A Minibinder Against Shikimate Kinase

The starting design is a 63-residue minibinder that sets a helix, part of a sheet and its C-terminal tail against shikimate kinase from Sporolactobacillus laevolacticus. All structures and binding effects described here are computed predictions, not laboratory measurements.

Target sequence: MVHVNGPNKNSFTAMASLKQAFQSHNIVLIGMPGSGKTTLAKLLSEHMTRQVVDTDVVITQNYGDIPSLFTVSEDHFRKIETEVIRKASLAHGTIIATGGGAVTRPENMDYLARRGIVFFIDRPIELLYQEVEIKDRPLLTDNRDHILELYNQRLPLYRQFSHHTINNCGTKKEAVDQFVAILKEKYGLQNNQ

Starting binder sequence: MAEEFAALIREIRGPDLVITAVESEDGRSVSAEVRDQDGELLFSASYSLDEGEAIVSLPYPRR

Computed backbone of the complex, before any changes:
């Protein structure tokens, strides 16, 4: 029998990788269109000196505008979304903002949760109704009243697939303070981490 | 491999953990469930010799 490696080499590599895994979880933001995911991701990235990956932006840059992808079919878009999420999830210490429908495919959440801490950005339905930009959201095209139906359908999924909830019902600073408090208290992460 | 992985976890996270570690059948990976003294799952962890990568995953809250 040929010995390939001694225990010290394997233990050193495993120790380094394990330390990285504890210290560099991705921070994943999920929630409805209009919940403030993009704004909060940007603010949090500045606070923590971390990069942001917005999966809808990656989709648009690499595959084309989202309404056009939906014209082929929703399933076509969702397959693209899953591949973009899978690749984004392989990052370390990155803030990942997802589209509002990512939670409808459980495999997306399996990818994101492997290395990530998932935060549901919750915003009162009344505020969502006022803030939704319809032209880039094919499932909301033609009727703002569909946002209530979508919210009710997706709320259980956002709760099921999140580790924490951020209540974005006040100022941006109040929402960021909730993030920072949870990250510090539960995970030992602070500014510039 | 399993006992070594558990020892690495304790080195990083401390000694008061209940760790159930299992080596894969081919001996090339290991996984662990890590609990507090009250039995609550804190995280799971894995390491693969082929990929050289550890993964630490957090449990979802119970509903």
């Amino acid at each position: 029998m040929v010995h390939v490696n001694g225990p010290n080499k394997n233990s050193f590599t495993a120790m380094a990788s394990l330390k990285q895994a504890f210290q560099s979880h991705n921070i994943v933001l999920i929630g409805m269109p209009g919940s403030g995911k993009t704004t909060l991701a940007k603010l949090l990235s500045e606070h923590m000196t971390r990069q942001v990956v917005d999966t809808d932006v990656v989709i648009t840059q690499n595959y084309g505008d989202i309404p056009s992808l939906f014209t082929v079919s929703e399933d076509h878009f969702r397959k693209i979304e899953t591949e973009v999420i899978r690749k984004a999830s392989l990052a370390h210490g990155t803030i990942i903002a997802t589209g509002g429908g990512a939670v409808t495919r459980p495999e997306n959440m399996d990818y994101l949760a492997r290395r990530g801490i998932v935060f549901f950005i919750d915003r009162p339905i009344e505020l969502l109704y006022q803030e939704v930009e319809i032209k880039d959201r094919p499932l909301l095209t033609d009727n703002r009243d569909h946002i209530l139906e979508l919210y009710n359908q997706r709320l259980p999924l956002y709760r099921q697939f999140s580790h924490h909830t951020i209540n974005n019902c006040g100022t941006k600073k109040e929402a960021v303070d909730q993030f920072v408090a949870i990250l510090k208290e539960k995970y030992g992460l602070q500014n510039n981490q | 491999m399993a006992e070594e992985f558990a020892a690495l976890i304790r080195e990083i996270r401390g000694p008061d953990l209940v760790i159930t570690a299992v080596e894969s059948e081919d001996g090339r990976s290991v996984s662990a469930e890590v609990r507090d003294q009250d039995g609550e799952l804190l995280f799971s962890a894995s390491y693969s010799l082929d990929e050289g990568e550890a993964i630490v995953s957090l449990p979802y809250p119970r509903r």

The binder's first helix presents F5, L8, E11, I12 and R13 to the target's A14, M15, L18, K19 and F22, along a helix near the target's N-terminus. The binder's fourth strand touches both that helix and target R114 and R115, and its tail continues past target H163. Each mutant is compared with the parent sequence, meaning the best design so far. All mutations are in the binder, and target residues are identified as such.

The first mutant combines L49I, Y60N and P61G, all in loops. In the parent, L49 touches target N10, Y60 lies against target F161, S162 and H163, and P61 rests on that same histidine. Predicted affinity falls steeply, and no reliable bound arrangement emerges. Losing an aromatic ring and a rigid proline may leave the tail unanchored, though the three effects cannot be separated.

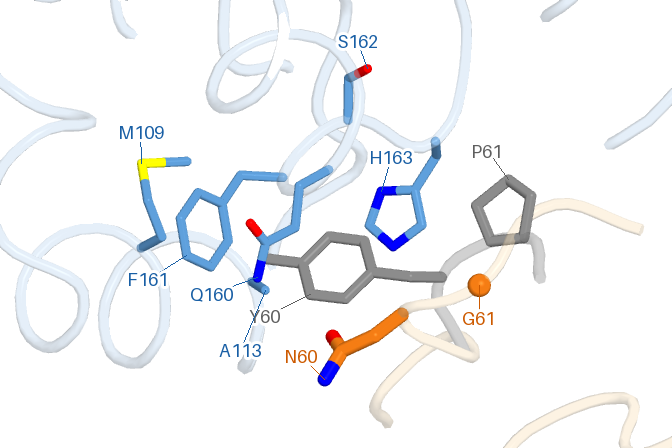
Y60N and P61G are overlaid on the parent pose near target F161, S162 and H163, with old side chains gray, new ones orange and target residues blue. Dashes in these pictures mark polar contacts in a single prediction; a bond that most other predictions lack is treated as absent in the text.

S57E, P59I and Y60S alter the fourth strand and tail. S57 hydrogen-bonds to the backbone of target R114, P59 grazes target H163, and Y60 covers target F161 through H163. Predicted affinity falls. I59 makes a backbone hydrogen bond to target H163, but L58 loses its own, and neither E57 nor S60 keeps a steady contact. Serine is probably too small to replace the ring.

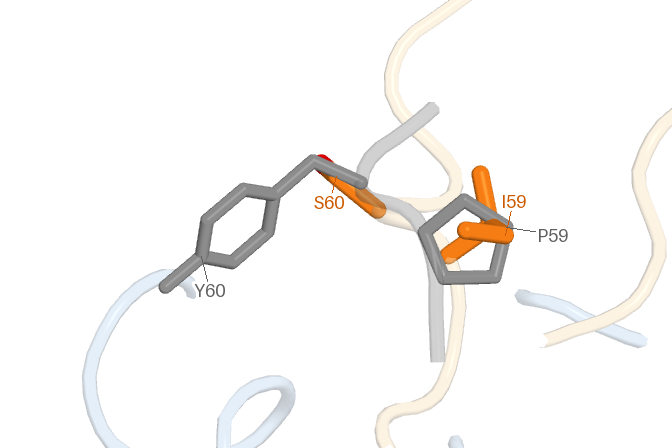
Y60S and P59I are shown with the parent overlaid on the new pose and no target residue near enough to draw.

F43W, A54L and V56F enlarge three strand residues. F43 contacts target F22, A54 sits against target S17 and L18, and V56 meets target A21, F22 and H25. The result is a large fall in predicted affinity, and the binder cannot be placed with confidence. The added bulk plausibly holds the sheet away from the target helix.

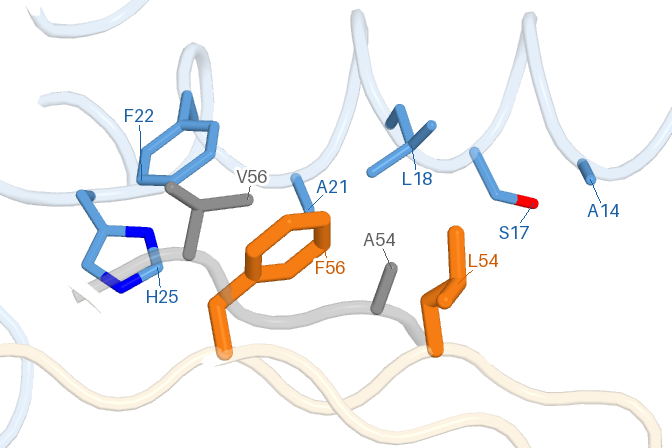
V56F and A54L appear beside target S17, L18, A21, F22 and H25.

A54V alone adds two methyl groups to the alanine that touches target S17 and L18 and makes a backbone hydrogen bond to that serine. Predicted affinity falls sharply, again without a dependable pose. The site appears too tight for a branched side chain, which would also fit the result with leucine.

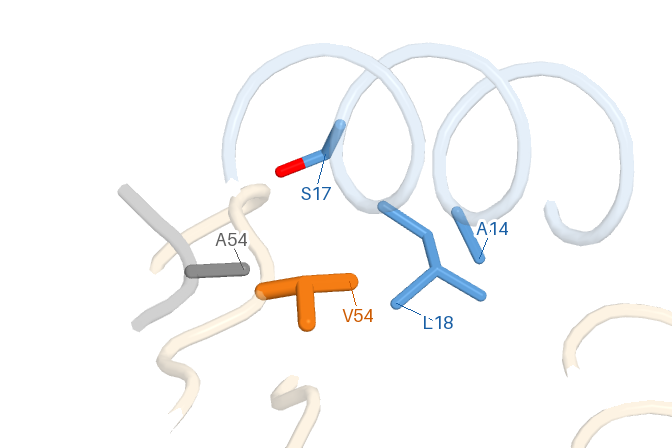
A54V is shown with target A14, S17 and L18.

Another mutant carries I12H, S57W and R63W. The helix residue I12 nestles among target M15, L18, K19 and F22, S57 bonds to the backbone of target R114, and the terminal R63 brushes target Q160. Predicted affinity falls far below the parent's. H12 keeps the same neighbors, both tryptophans make only glancing contact, and F5 leaves target L18. A polar ring in a greasy site and the lost serine hydrogen bond may both contribute.

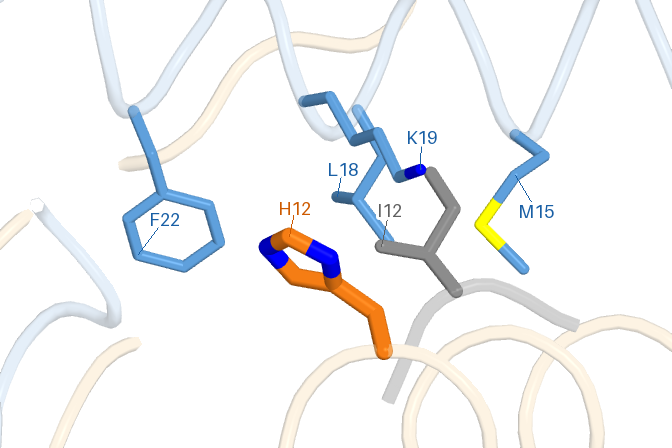
I12H sits among target M15, L18, K19 and F22.

E11V, F43I and P61N change helix, sheet and tail residues that rest on target M15, F22 and H163, respectively. A steep fall in predicted affinity follows. No trustworthy complex is obtained, so contacts cannot reveal which mutation is responsible.

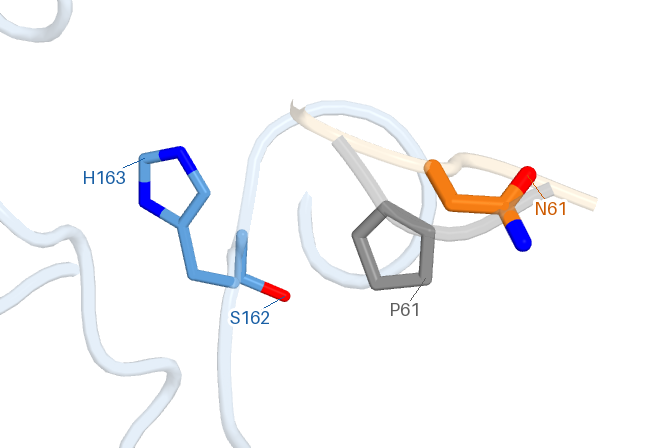
P61N is overlaid on the parent pose beside target S162 and H163.

Y47N replaces a third-strand tyrosine that lies over target T13 and A14. Predicted affinity falls greatly. N47 only skims target A14, and the neighboring strand loses contacts, including the salt bridge from E53 to target R115. The large ring probably helps seat the whole sheet.

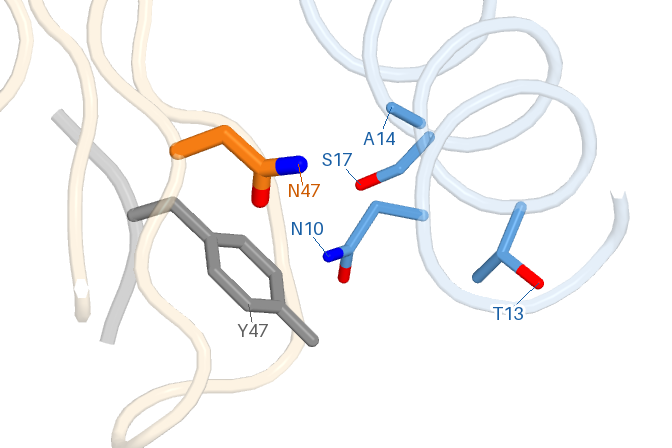
Y47N is drawn with target N10, T13, A14 and S17.

L8W, I12S and P61T come next. L8 contacts target A14 and M15, I12 lies along the target helix from M15 to F22, and P61 touches target H163. Predicted affinity falls heavily, leaving the binder's position uncertain. Serine would remove much of the nonpolar surface at position 12, a reasonable but unisolated cause.

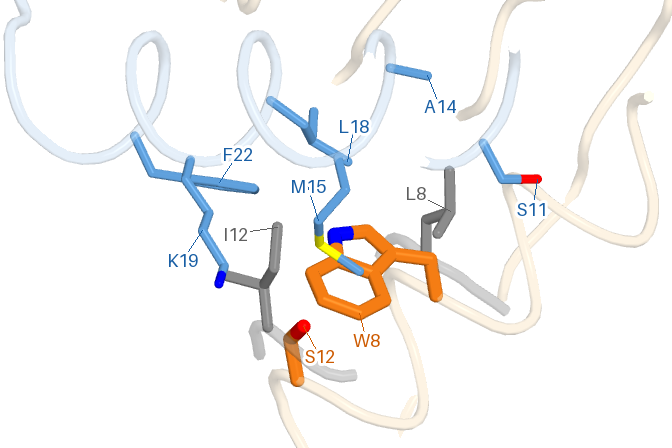
L8W and I12S are overlaid on the parent pose near target A14, M15, L18, K19 and F22.

L8F, I55E and L58M replace three aliphatic residues. L8 meets target A14 and M15, I55 leans on target R114 and R115, and L58 lies against target I117, H163 and Y187. Here predicted affinity falls by a wide margin. F8 and M58 retain the old neighbors, but the pose shifts and E55 has no stable partner. Although glutamate might seem suited to two arginines, this position may need to pack against their hydrocarbon stems instead.

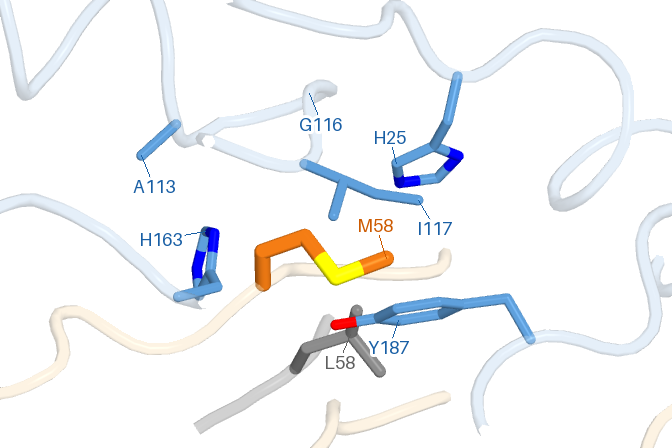
L58M appears with target H25, I117, H163 and Y187.

Y60F removes only the hydroxyl from the tail tyrosine that contacts target F161, S162 and H163. Predicted affinity rises, and this mutant becomes the parent sequence. F60 keeps those neighbors and adds target M109, A113 and V118, while P61 leaves target H163. A wholly nonpolar ring probably settles more readily into this hydrophobic pocket, having no hydroxyl to strip of water.

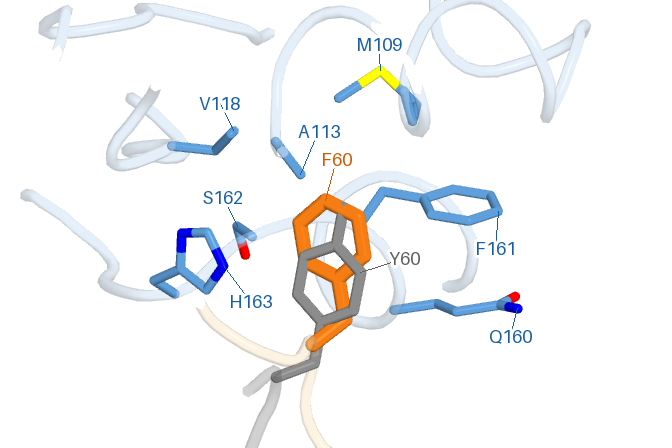
Y60F is shown among target M109, A113, V118, F161, S162 and H163.

On this background come L8E, R13K and G52N. L8 rests on target A14 and M15, R13 on target F22, and G52 in the fourth strand scarcely reaches target S17. Predicted affinity rises, so all three are carried forward. E8 hydrogen-bonds to target T13 and to the backbone of target A14 and M15. It likely caps the target helix, whose first turn offers free amide groups to a carboxylate. K13 stays on target F22, N52 takes over from A54 in making a backbone hydrogen bond to target S17, and M1, E4 and F5 gain contact with target F12. The cap is an attractive explanation, but E8 is not tested alone.

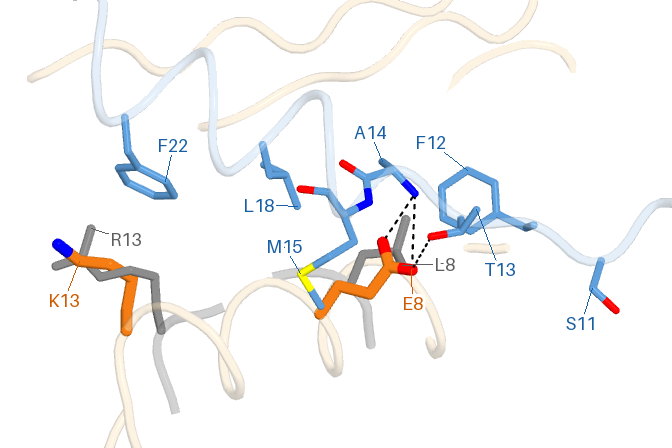
L8E and R13K appear with target F12, T13, A14, M15 and F22.

D36N, L58Y and R62H all lie in loops. D36 and R62 have no lasting target contact, whereas L58 touches target I117, H163 and Y187 and makes a backbone hydrogen bond to that histidine. With these mutations predicted affinity rises, and all three join the parent sequence. Y58 preserves the leucine's interactions and adds target H25. N36 remains unengaged, H62 brushes target R159 and Q160, and P61 returns to target H163. The unchanged R63 now forms a salt bridge with target D110 and lies on target F161. The gain may come from the broader ring, the better-seated tail or both.

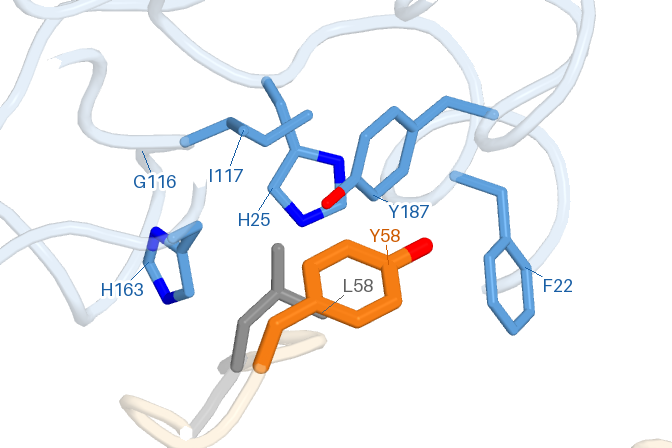
L58Y is drawn beside target H25, I117, H163 and Y187.

Y47Q replaces the sheet tyrosine, which now covers target F12, A14 and S17. Predicted affinity falls. Q47 makes only light contact with target A14 and S17, and E8 loses its hydrogen bonds to target T13 and A14. As with asparagine, an amide seems unable to supply the broad surface that steadies nearby interactions.

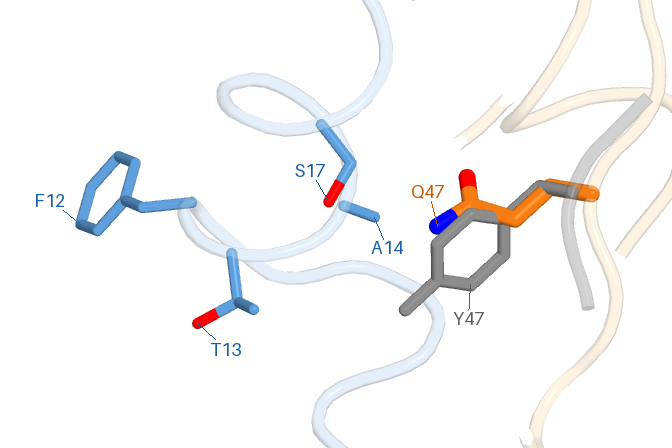
Y47Q is shown with target F12, T13, A14 and S17.

E8R, Y47K and E53D alter the glutamate at the start of the target helix, the ring over target F12, A14 and S17, and the salt-bridge partner of target R115. Together they bring a fall in predicted affinity. R8 contacts only target T13, K47 only target F12, and D53 trades the salt bridge for a hydrogen bond to target H92. Arginine's side chain cannot accept hydrogen bonds from backbone amides, and aspartate may be too short for the bridge, so several losses probably add to that of the ring.

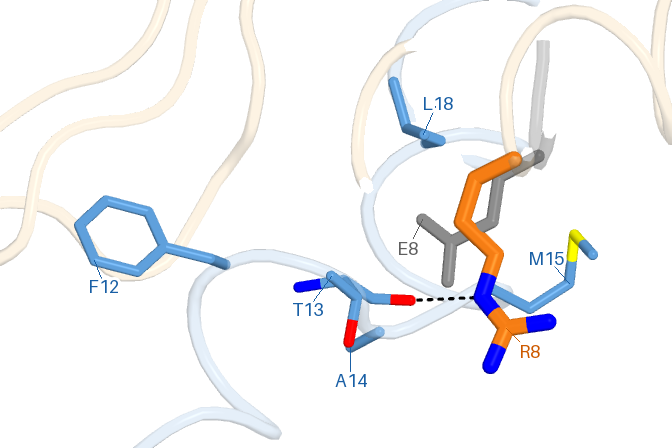
E8R appears near target F12, T13, A14, M15 and L18.

F5Y, F43L and F60Y replace three phenylalanines. F5 touches target A14 and L18, F43 meets target F22, and F60 occupies the pocket by target M109, A113 and V118. Predicted affinity falls sharply. Y5 now contacts target M15 and L18, L43 stays on target F22, and E8 loses its bond to target T13 while pairing with target K19. Y60 keeps the pocket contacts and hydrogen-bonds to the backbone of target M109, so tyrosine can fit there. The rearranged helix contacts and the cost of burying hydroxyls may share responsibility.

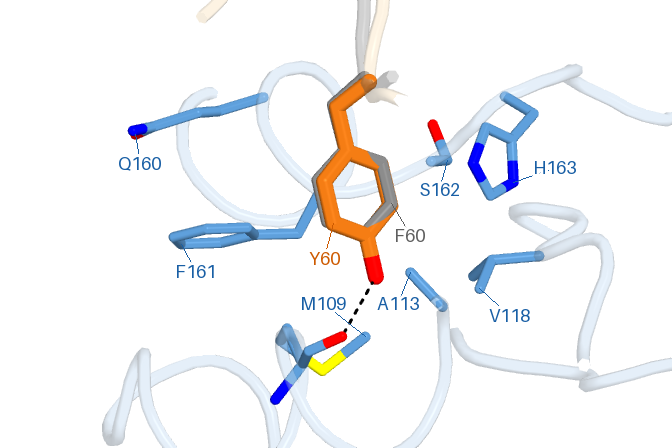
F60Y is drawn among target M109, A113, V118, F161, S162 and H163.

I12Y, Y58W and R63S affect helix and tail. I12 contacts target M15, L18, K19 and F22, Y58 meets target H25, I117, H163 and Y187, and R63 pairs with target D110. The fall in predicted affinity is large, and no convincing pose is found. The bigger rings may overfill their sites, while serine cannot form the salt bridge.

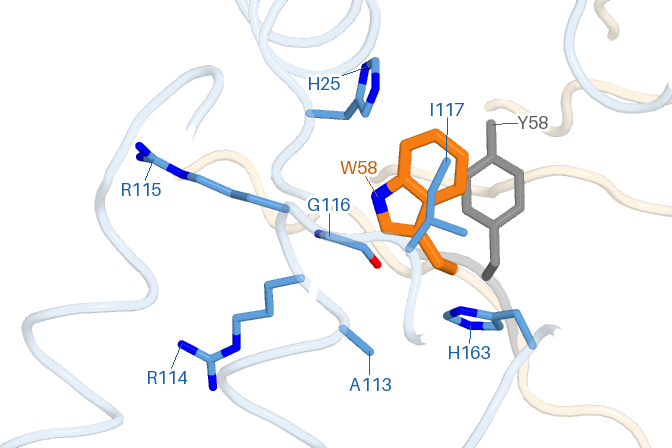
Y58W is shown near target H25, R114, R115, I117 and H163.

The best design overall carries L8E, R13K, D36N, G52N, L58Y, Y60F and R62H. Its predicted affinity is far above that of the starting design, and its interface is modelled with confidence.

Final binder sequence: MAEEFAAEIREIKGPDLVITAVESEDGRSVSAEVRNQDGELLFSASYSLDENEAIVSYPFPHR

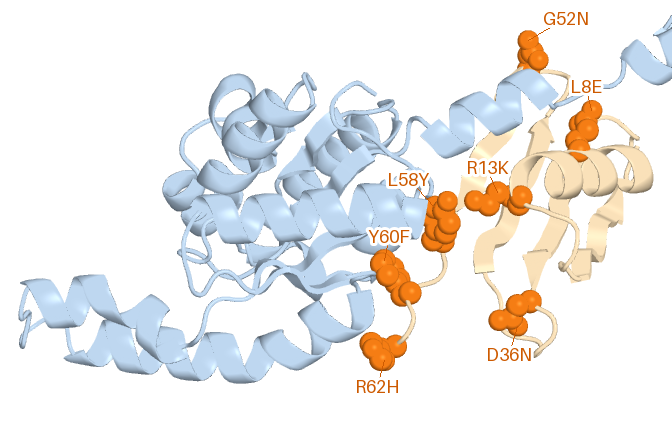
The whole final complex shows the target in pale blue, the binder in pale orange and the side chains that differ from the start as orange spheres.

Against this target, the predictions favor a binder that holds both the N-terminal helix and the pocket around target M109, A113 and V118. Single mutations give the clearest guidance: phenylalanine at binder position 60 for that pocket, tyrosine at 47 over target F12 and A14, and a small alanine at 54 against target S17 and L18. Combined mutations suggest, less certainly, a helix-capping glutamate at 8, tyrosine at 58, and nonpolar residues at 5, 12, 43, 55 and 56. In the best model, E53 and R63 add salt bridges to target R115 and D110, and S57 bonds to the backbone of target R114. The predictions disfavor extra bulk at 54 and polar, nonaromatic replacements at 47 or 60. More tentatively, they also disfavor a positive charge at 8, polar residues at 12 or 55, and tryptophan at the interface positions tried.